Interviewer: We have a nanobody and its target, a recombinase family protein, or possibly one domain of it.

The target sequence is: MGDVRVAAIASLTPLEELDNDPFLVDTRSQHEMCARWAADKGYVVTRQLRLYGLRPDHQALWADVEDGEVELFVAPNDRVLARAVASVPRFTEECERRGVRLEIAGLDEPLYSSRTKAGVHRRLSMPTAGYDGS

The starting nanobody is: QVQLQESGGGLVEAGGSLRLSCLGSGLASILDSMGWFRQAPGKEREFVASIFLIEGITNYADSVKGRFTISRDNAKNTVYLQMSSLKPEDTAVYYCAGKLDGGLIVWGQGTQVTVSS

How does it sit?

Designer: Mostly around the target loop from L12 to E17. The nanobody's F37 and F47 meet the target's L15 and E16, while in CDR2, S50 hydrogen-bonds to E16 and F52 lies against L12, T13, P14 and Y52. In CDR3, K99 touches L15, and D101 and G102 hydrogen-bond to the target's T27 and V25.

Numbering is sequential along each chain, not by an antibody scheme. All structures and binding effects here are presumably sensible guesses from structure prediction, and none is measured.

Interviewer: Each candidate is compared with the template, the best design so far. What does L104I in CDR3 do?

Designer: It performs about the same in silico. Leucine has no steady contact, whereas isoleucine reaches the target's R123 in a shifted pose. That brings no evident benefit, so the template stays.

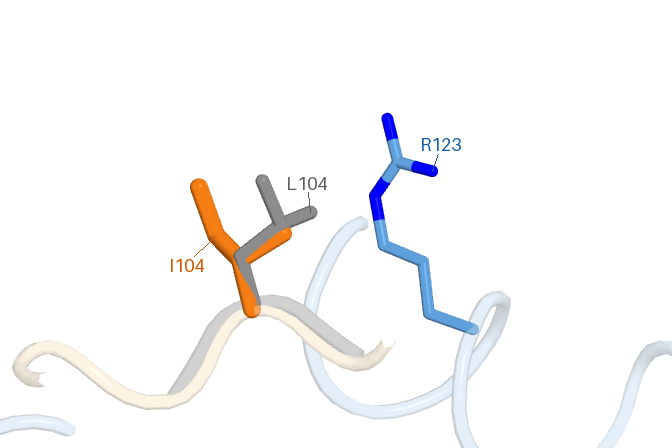
L104I near the target's R123, with the old side chain gray, the new one orange and target residues blue. Only one of the repeated predictions is pictured each time, with dashes for its possible hydrogen bonds; the description keeps to bonds found in a majority of the models.

Interviewer: And N59H, in CDR2?

Designer: Predicted binding is essentially unchanged. Asparagine grazes the target's P14, E16 and Y52, and the histidine ring settles against P14 and Y52. The pose shifts, and the nanobody's R45 and W107 gain hydrogen bonds to the target backbone at M126 and R123. More contacts need not mean a better design, and N59 remains.

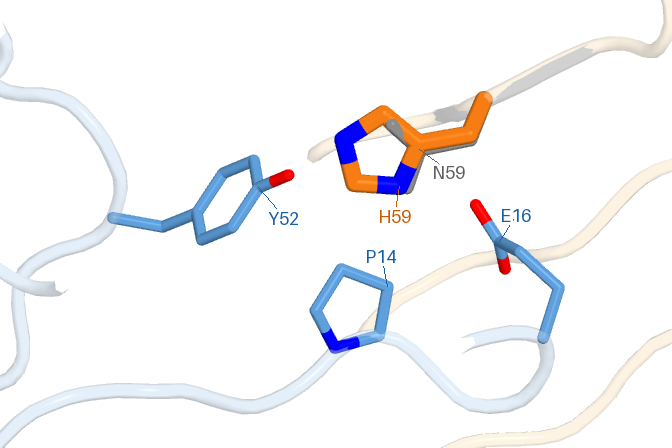
N59H with the target's P14, E16 and Y52.

Interviewer: What about L104D together with I105V?

Designer: The pair is level with the template in silico and is not kept. Aspartate only brushes the target's S114. Isoleucine rests against the target's L18, but the shorter valine hardly reaches L15 or L18. The pose moves, and the nanobody's D101 loses its hydrogen bond to the T27 backbone.

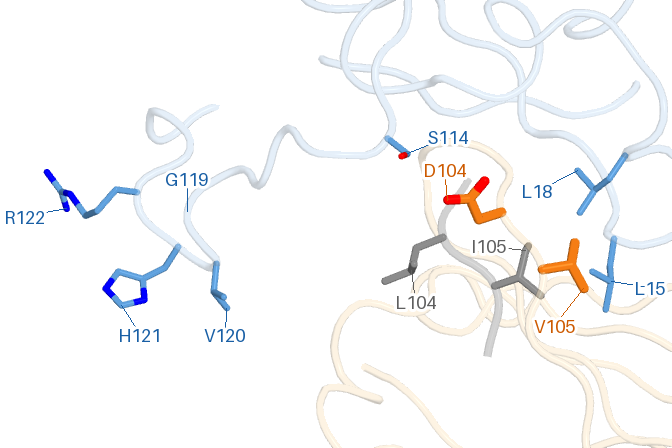
L104D and I105V with target residues including L15, L18 and S114.

Interviewer: How does S50Y fare in CDR2?

Designer: It is predicted to weaken binding. Serine sits against the target's L15 and hydrogen-bonds to E16, while the tyrosine candidate cannot be placed reliably. Tyrosine also has a hydroxyl, but its ring probably needs more room than this spot offers. S50 stays.

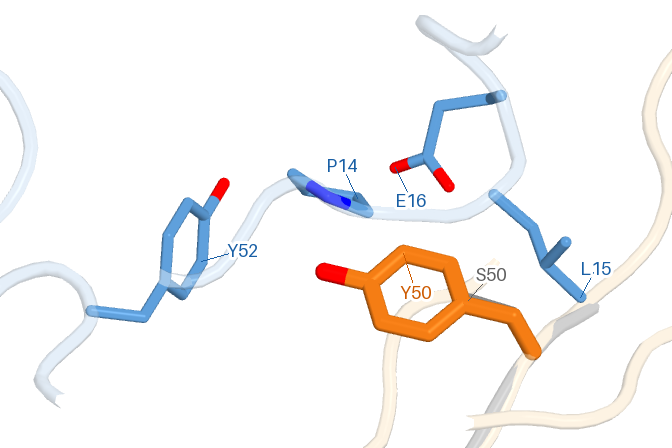
S50Y laid onto the earlier pose, with the target's P14, L15, E16 and Y52.

Interviewer: What happens with K99R in CDR3?

Designer: This mutation is predicted to improve binding. Lysine contacts only the target's L15. Arginine keeps that, reaches V25 and hydrogen-bonds to the T13 backbone. The charge is the same, so its longer reach and broad guanidinium group may be what helps. As the pose shifts, the nanobody's E55 meets the target's R50, and F52 leaves the target's Y52. This candidate becomes the template.

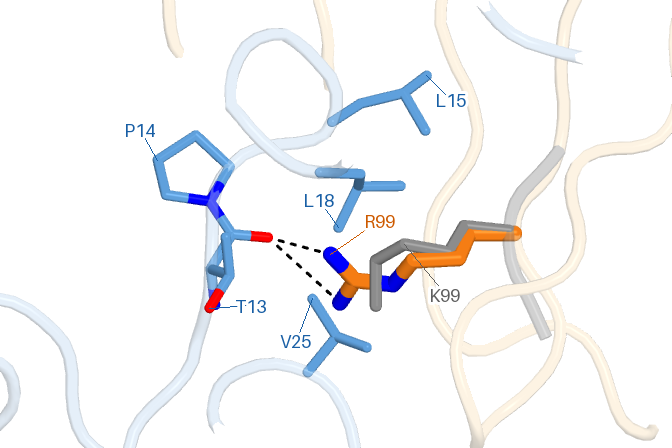
K99R with target residues including T13, L15 and V25.

Interviewer: And I54E, in CDR2?

Designer: It outperforms the template in silico. Isoleucine makes only glancing contact with the target's R50, a strand residue, while glutamate forms a salt bridge with it in an adjusted pose. An acid plausibly suits that positive neighbor better than a hydrocarbon does. E54 is carried forward alongside R99.

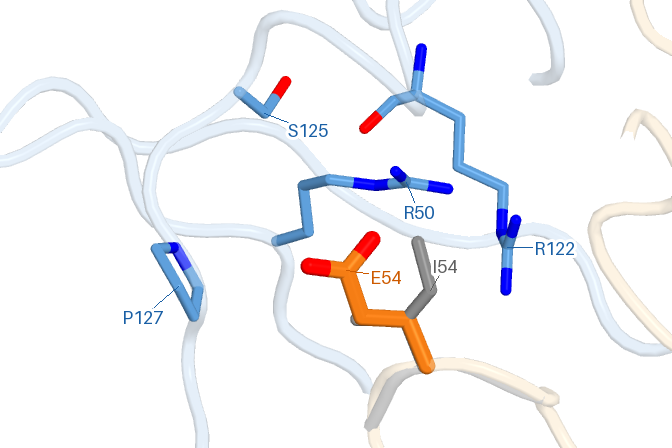
I54E with the target's R50, R122, S125 and P127.

Interviewer: What does L104D do by itself on this template?

Designer: It makes no real difference to predicted binding. Leucine still lacks a steady partner, and aspartate just skims the target's R115 and K117. Opposite charges are nearby, but no salt bridge forms, so proximity alone seems insufficient. Leucine stays.

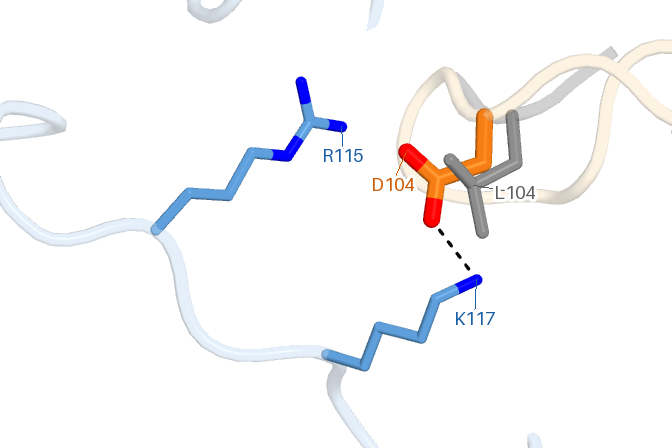
L104D with the target's R115 and K117.

Interviewer: How about D32E in CDR1 combined with E55Y in CDR2?

Designer: Together they are predicted to strengthen binding. Aspartate scarcely reaches the target's R50. Glutamate, one carbon longer, forms a salt bridge with it, hydrogen-bonds to T27 and lies against L12. At the nanobody's position 55, tyrosine gives up glutamate's salt bridge to R50, but hydrogen-bonds to that residue's backbone and keeps the L12 contact.

The pose shifts too: the nanobody's D101 gains hydrogen bonds to T27, N59 meets E16, and R99 loses its bonds to the T13 and P14 backbone. The gain cannot be assigned to either mutation alone, and both enter the template.

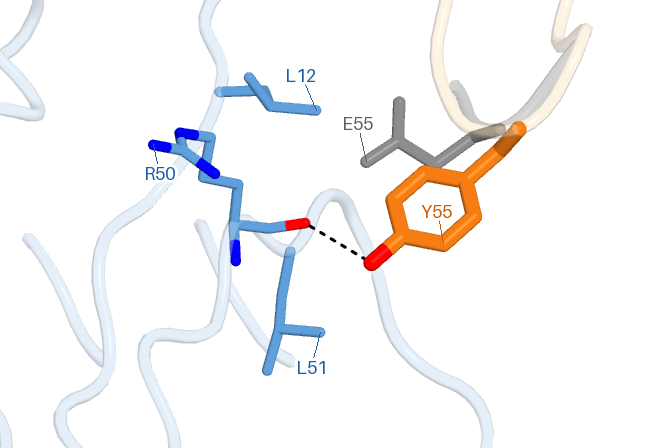
E55Y with the target's L12, R50 and L51.

Interviewer: And I105V alone, in CDR3?

Designer: In silico it is a tie. Isoleucine now lies against the target's L15 and L124. With valine, those contacts give way to a backbone-to-backbone hydrogen bond with G119, and the nanobody's W107 meets R122. The exchange appears even, and I105 stays.

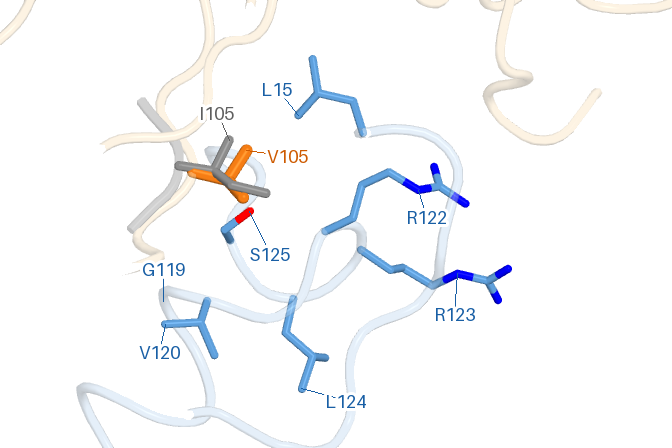
I105V with target residues including L15, G119, R122 and L124.

Interviewer: What comes of G98Q in CDR3?

Designer: It is predicted to impair binding severely. Glycine lightly touches the target's L15, and glutamine leaves no trustworthy pose. Having no side chain may be what makes room for L15, or glycine may allow a backbone shape that CDR3 needs. G98 remains.

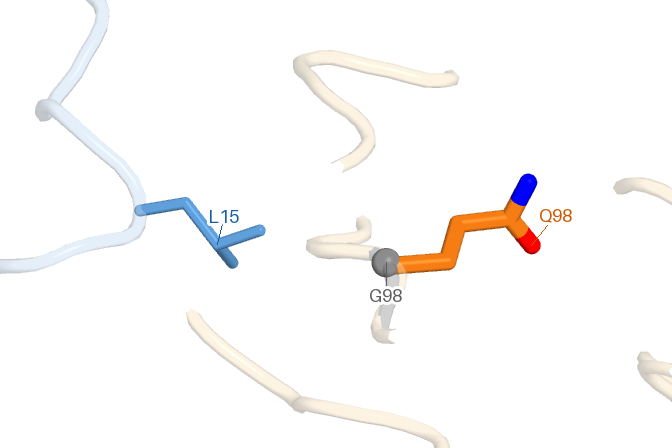
G98Q laid onto the earlier pose, with the target's L15.

Interviewer: And G35S, in CDR1?

Designer: That candidate underperforms by a wide margin in silico and is dropped. This glycine also just grazes the target's L15, and with serine the placement becomes uncertain. Serine adds very little bulk, which suggests a tight fit here.

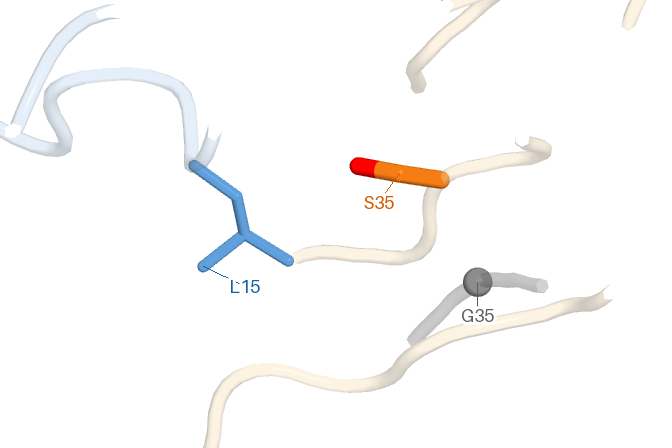
G35S with the target's L15.

Interviewer: What about R99Y in CDR3?

Designer: It is predicted to weaken binding sharply. In this template, arginine rests against the target's V25, and tyrosine yields no dependable pose. That contact alone hardly explains so large a loss. Since lysine is also accommodated, the position may need a flexible, positive side chain. R99 stays.

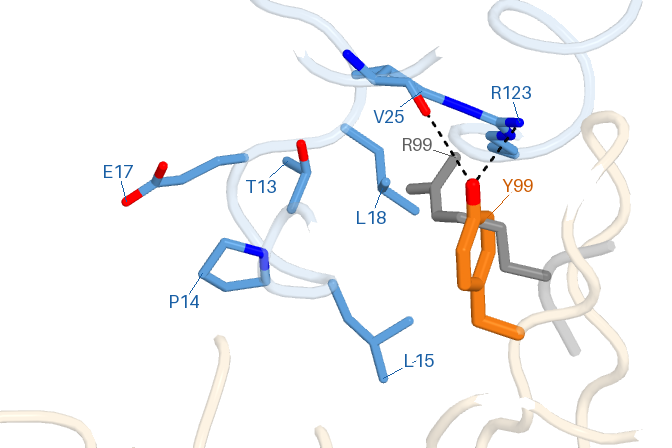
R99Y with target residues including T13, P14, L15 and V25.

Interviewer: How does F52W do in CDR2?

Designer: It underperforms heavily in silico. Phenylalanine here nestles among the target's L12, T13, P14 and Y52, while the tryptophan complex cannot be modelled with confidence. The pocket may fit one ring but not two fused ones, and F52 is retained.

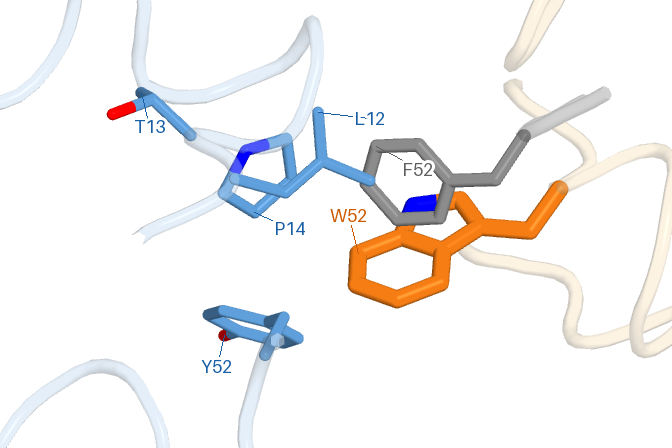
F52W with the target's L12, T13, P14 and Y52.

Interviewer: And E32M, in CDR1?

Designer: Binding is predicted to be greatly impaired. Glutamate pairs with the target's R50, hydrogen-bonds to T27 and touches L12, whereas methionine gives no reliable arrangement. It has similar reach but no charge, so the carboxylate probably matters. E32 stays.

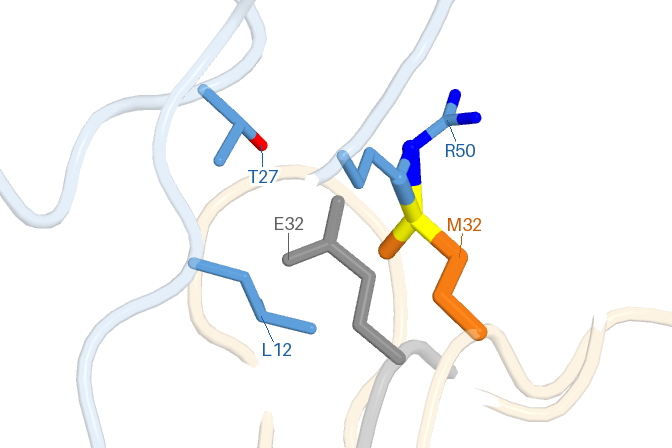
E32M with the target's L12, T27 and R50.

Interviewer: What does L104G do in CDR3?

Designer: It leaves predicted binding about where it is. Leucine now touches the target's T116, and glycine has no steady contact. Elsewhere, the nanobody's F37 gains L18 and R99 bonds to the P14 and E17 backbone, while R45 stops resting on M126. The template is unchanged.

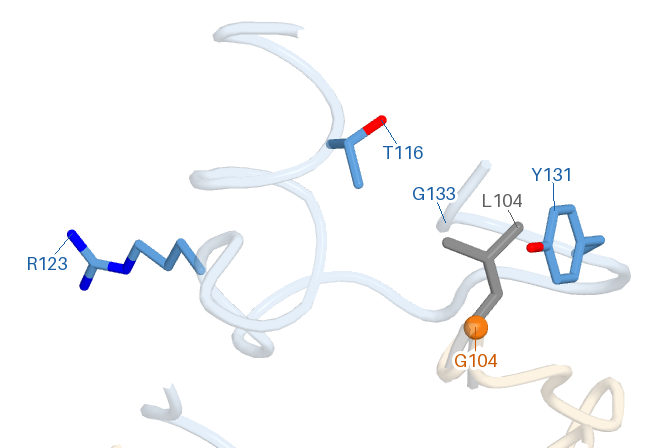
L104G with the target's T116, R123, Y131 and G133.

Interviewer: Which design comes out best overall?

Designer: The one carrying D32E, I54E, E55Y and K99R. It far outperforms the start in silico, with a confidently predicted interface.

Its sequence is: QVQLQESGGGLVEAGGSLRLSCLGSGLASILESMGWFRQAPGKEREFVASIFLEYGITNYADSVKGRFTISRDNAKNTVYLQMSSLKPEDTAVYYCAGRLDGGLIVWGQGTQVTVSS

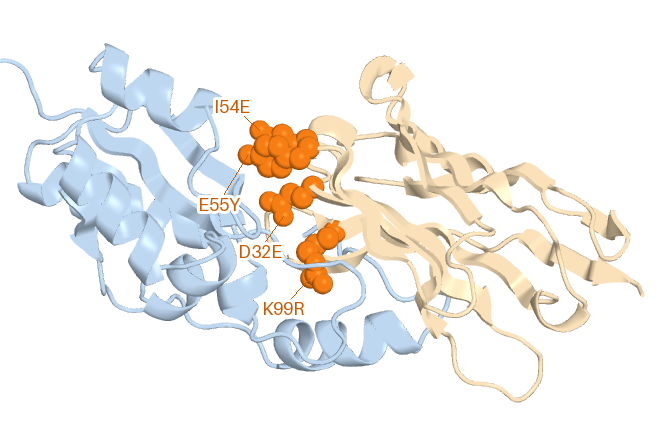
The whole final complex, with the target pale blue, the nanobody pale orange and side chains that differ from the start as orange spheres.

Interviewer: So what does this target want from a binder?

Designer: The predictions favor a close fit around its L12 to E17 loop. On the nanobody, that means glycines at 35 and 98, a small hydrogen-bonding serine at 50, and phenylalanine at 52. The target's R50 appears to want an acid within reach, supplied by E32, with Y55 bonding to its backbone. Glutamate is also favored at 54, although its salt bridge is not among the final contacts. Arginine is preferred at 99.

The nanobody's D101 bonds to the target's T27 and R28, while framework residues F37, F47, R45 and W107 cover L15, E16 and the region from R123 to A129, though no mutation tests them. Positions 59, 104 and 105 accept the changes tried without gain. The predictions argue against extra bulk at 35, 50, 52 or 98, tyrosine at 99, and losing the acid at 32.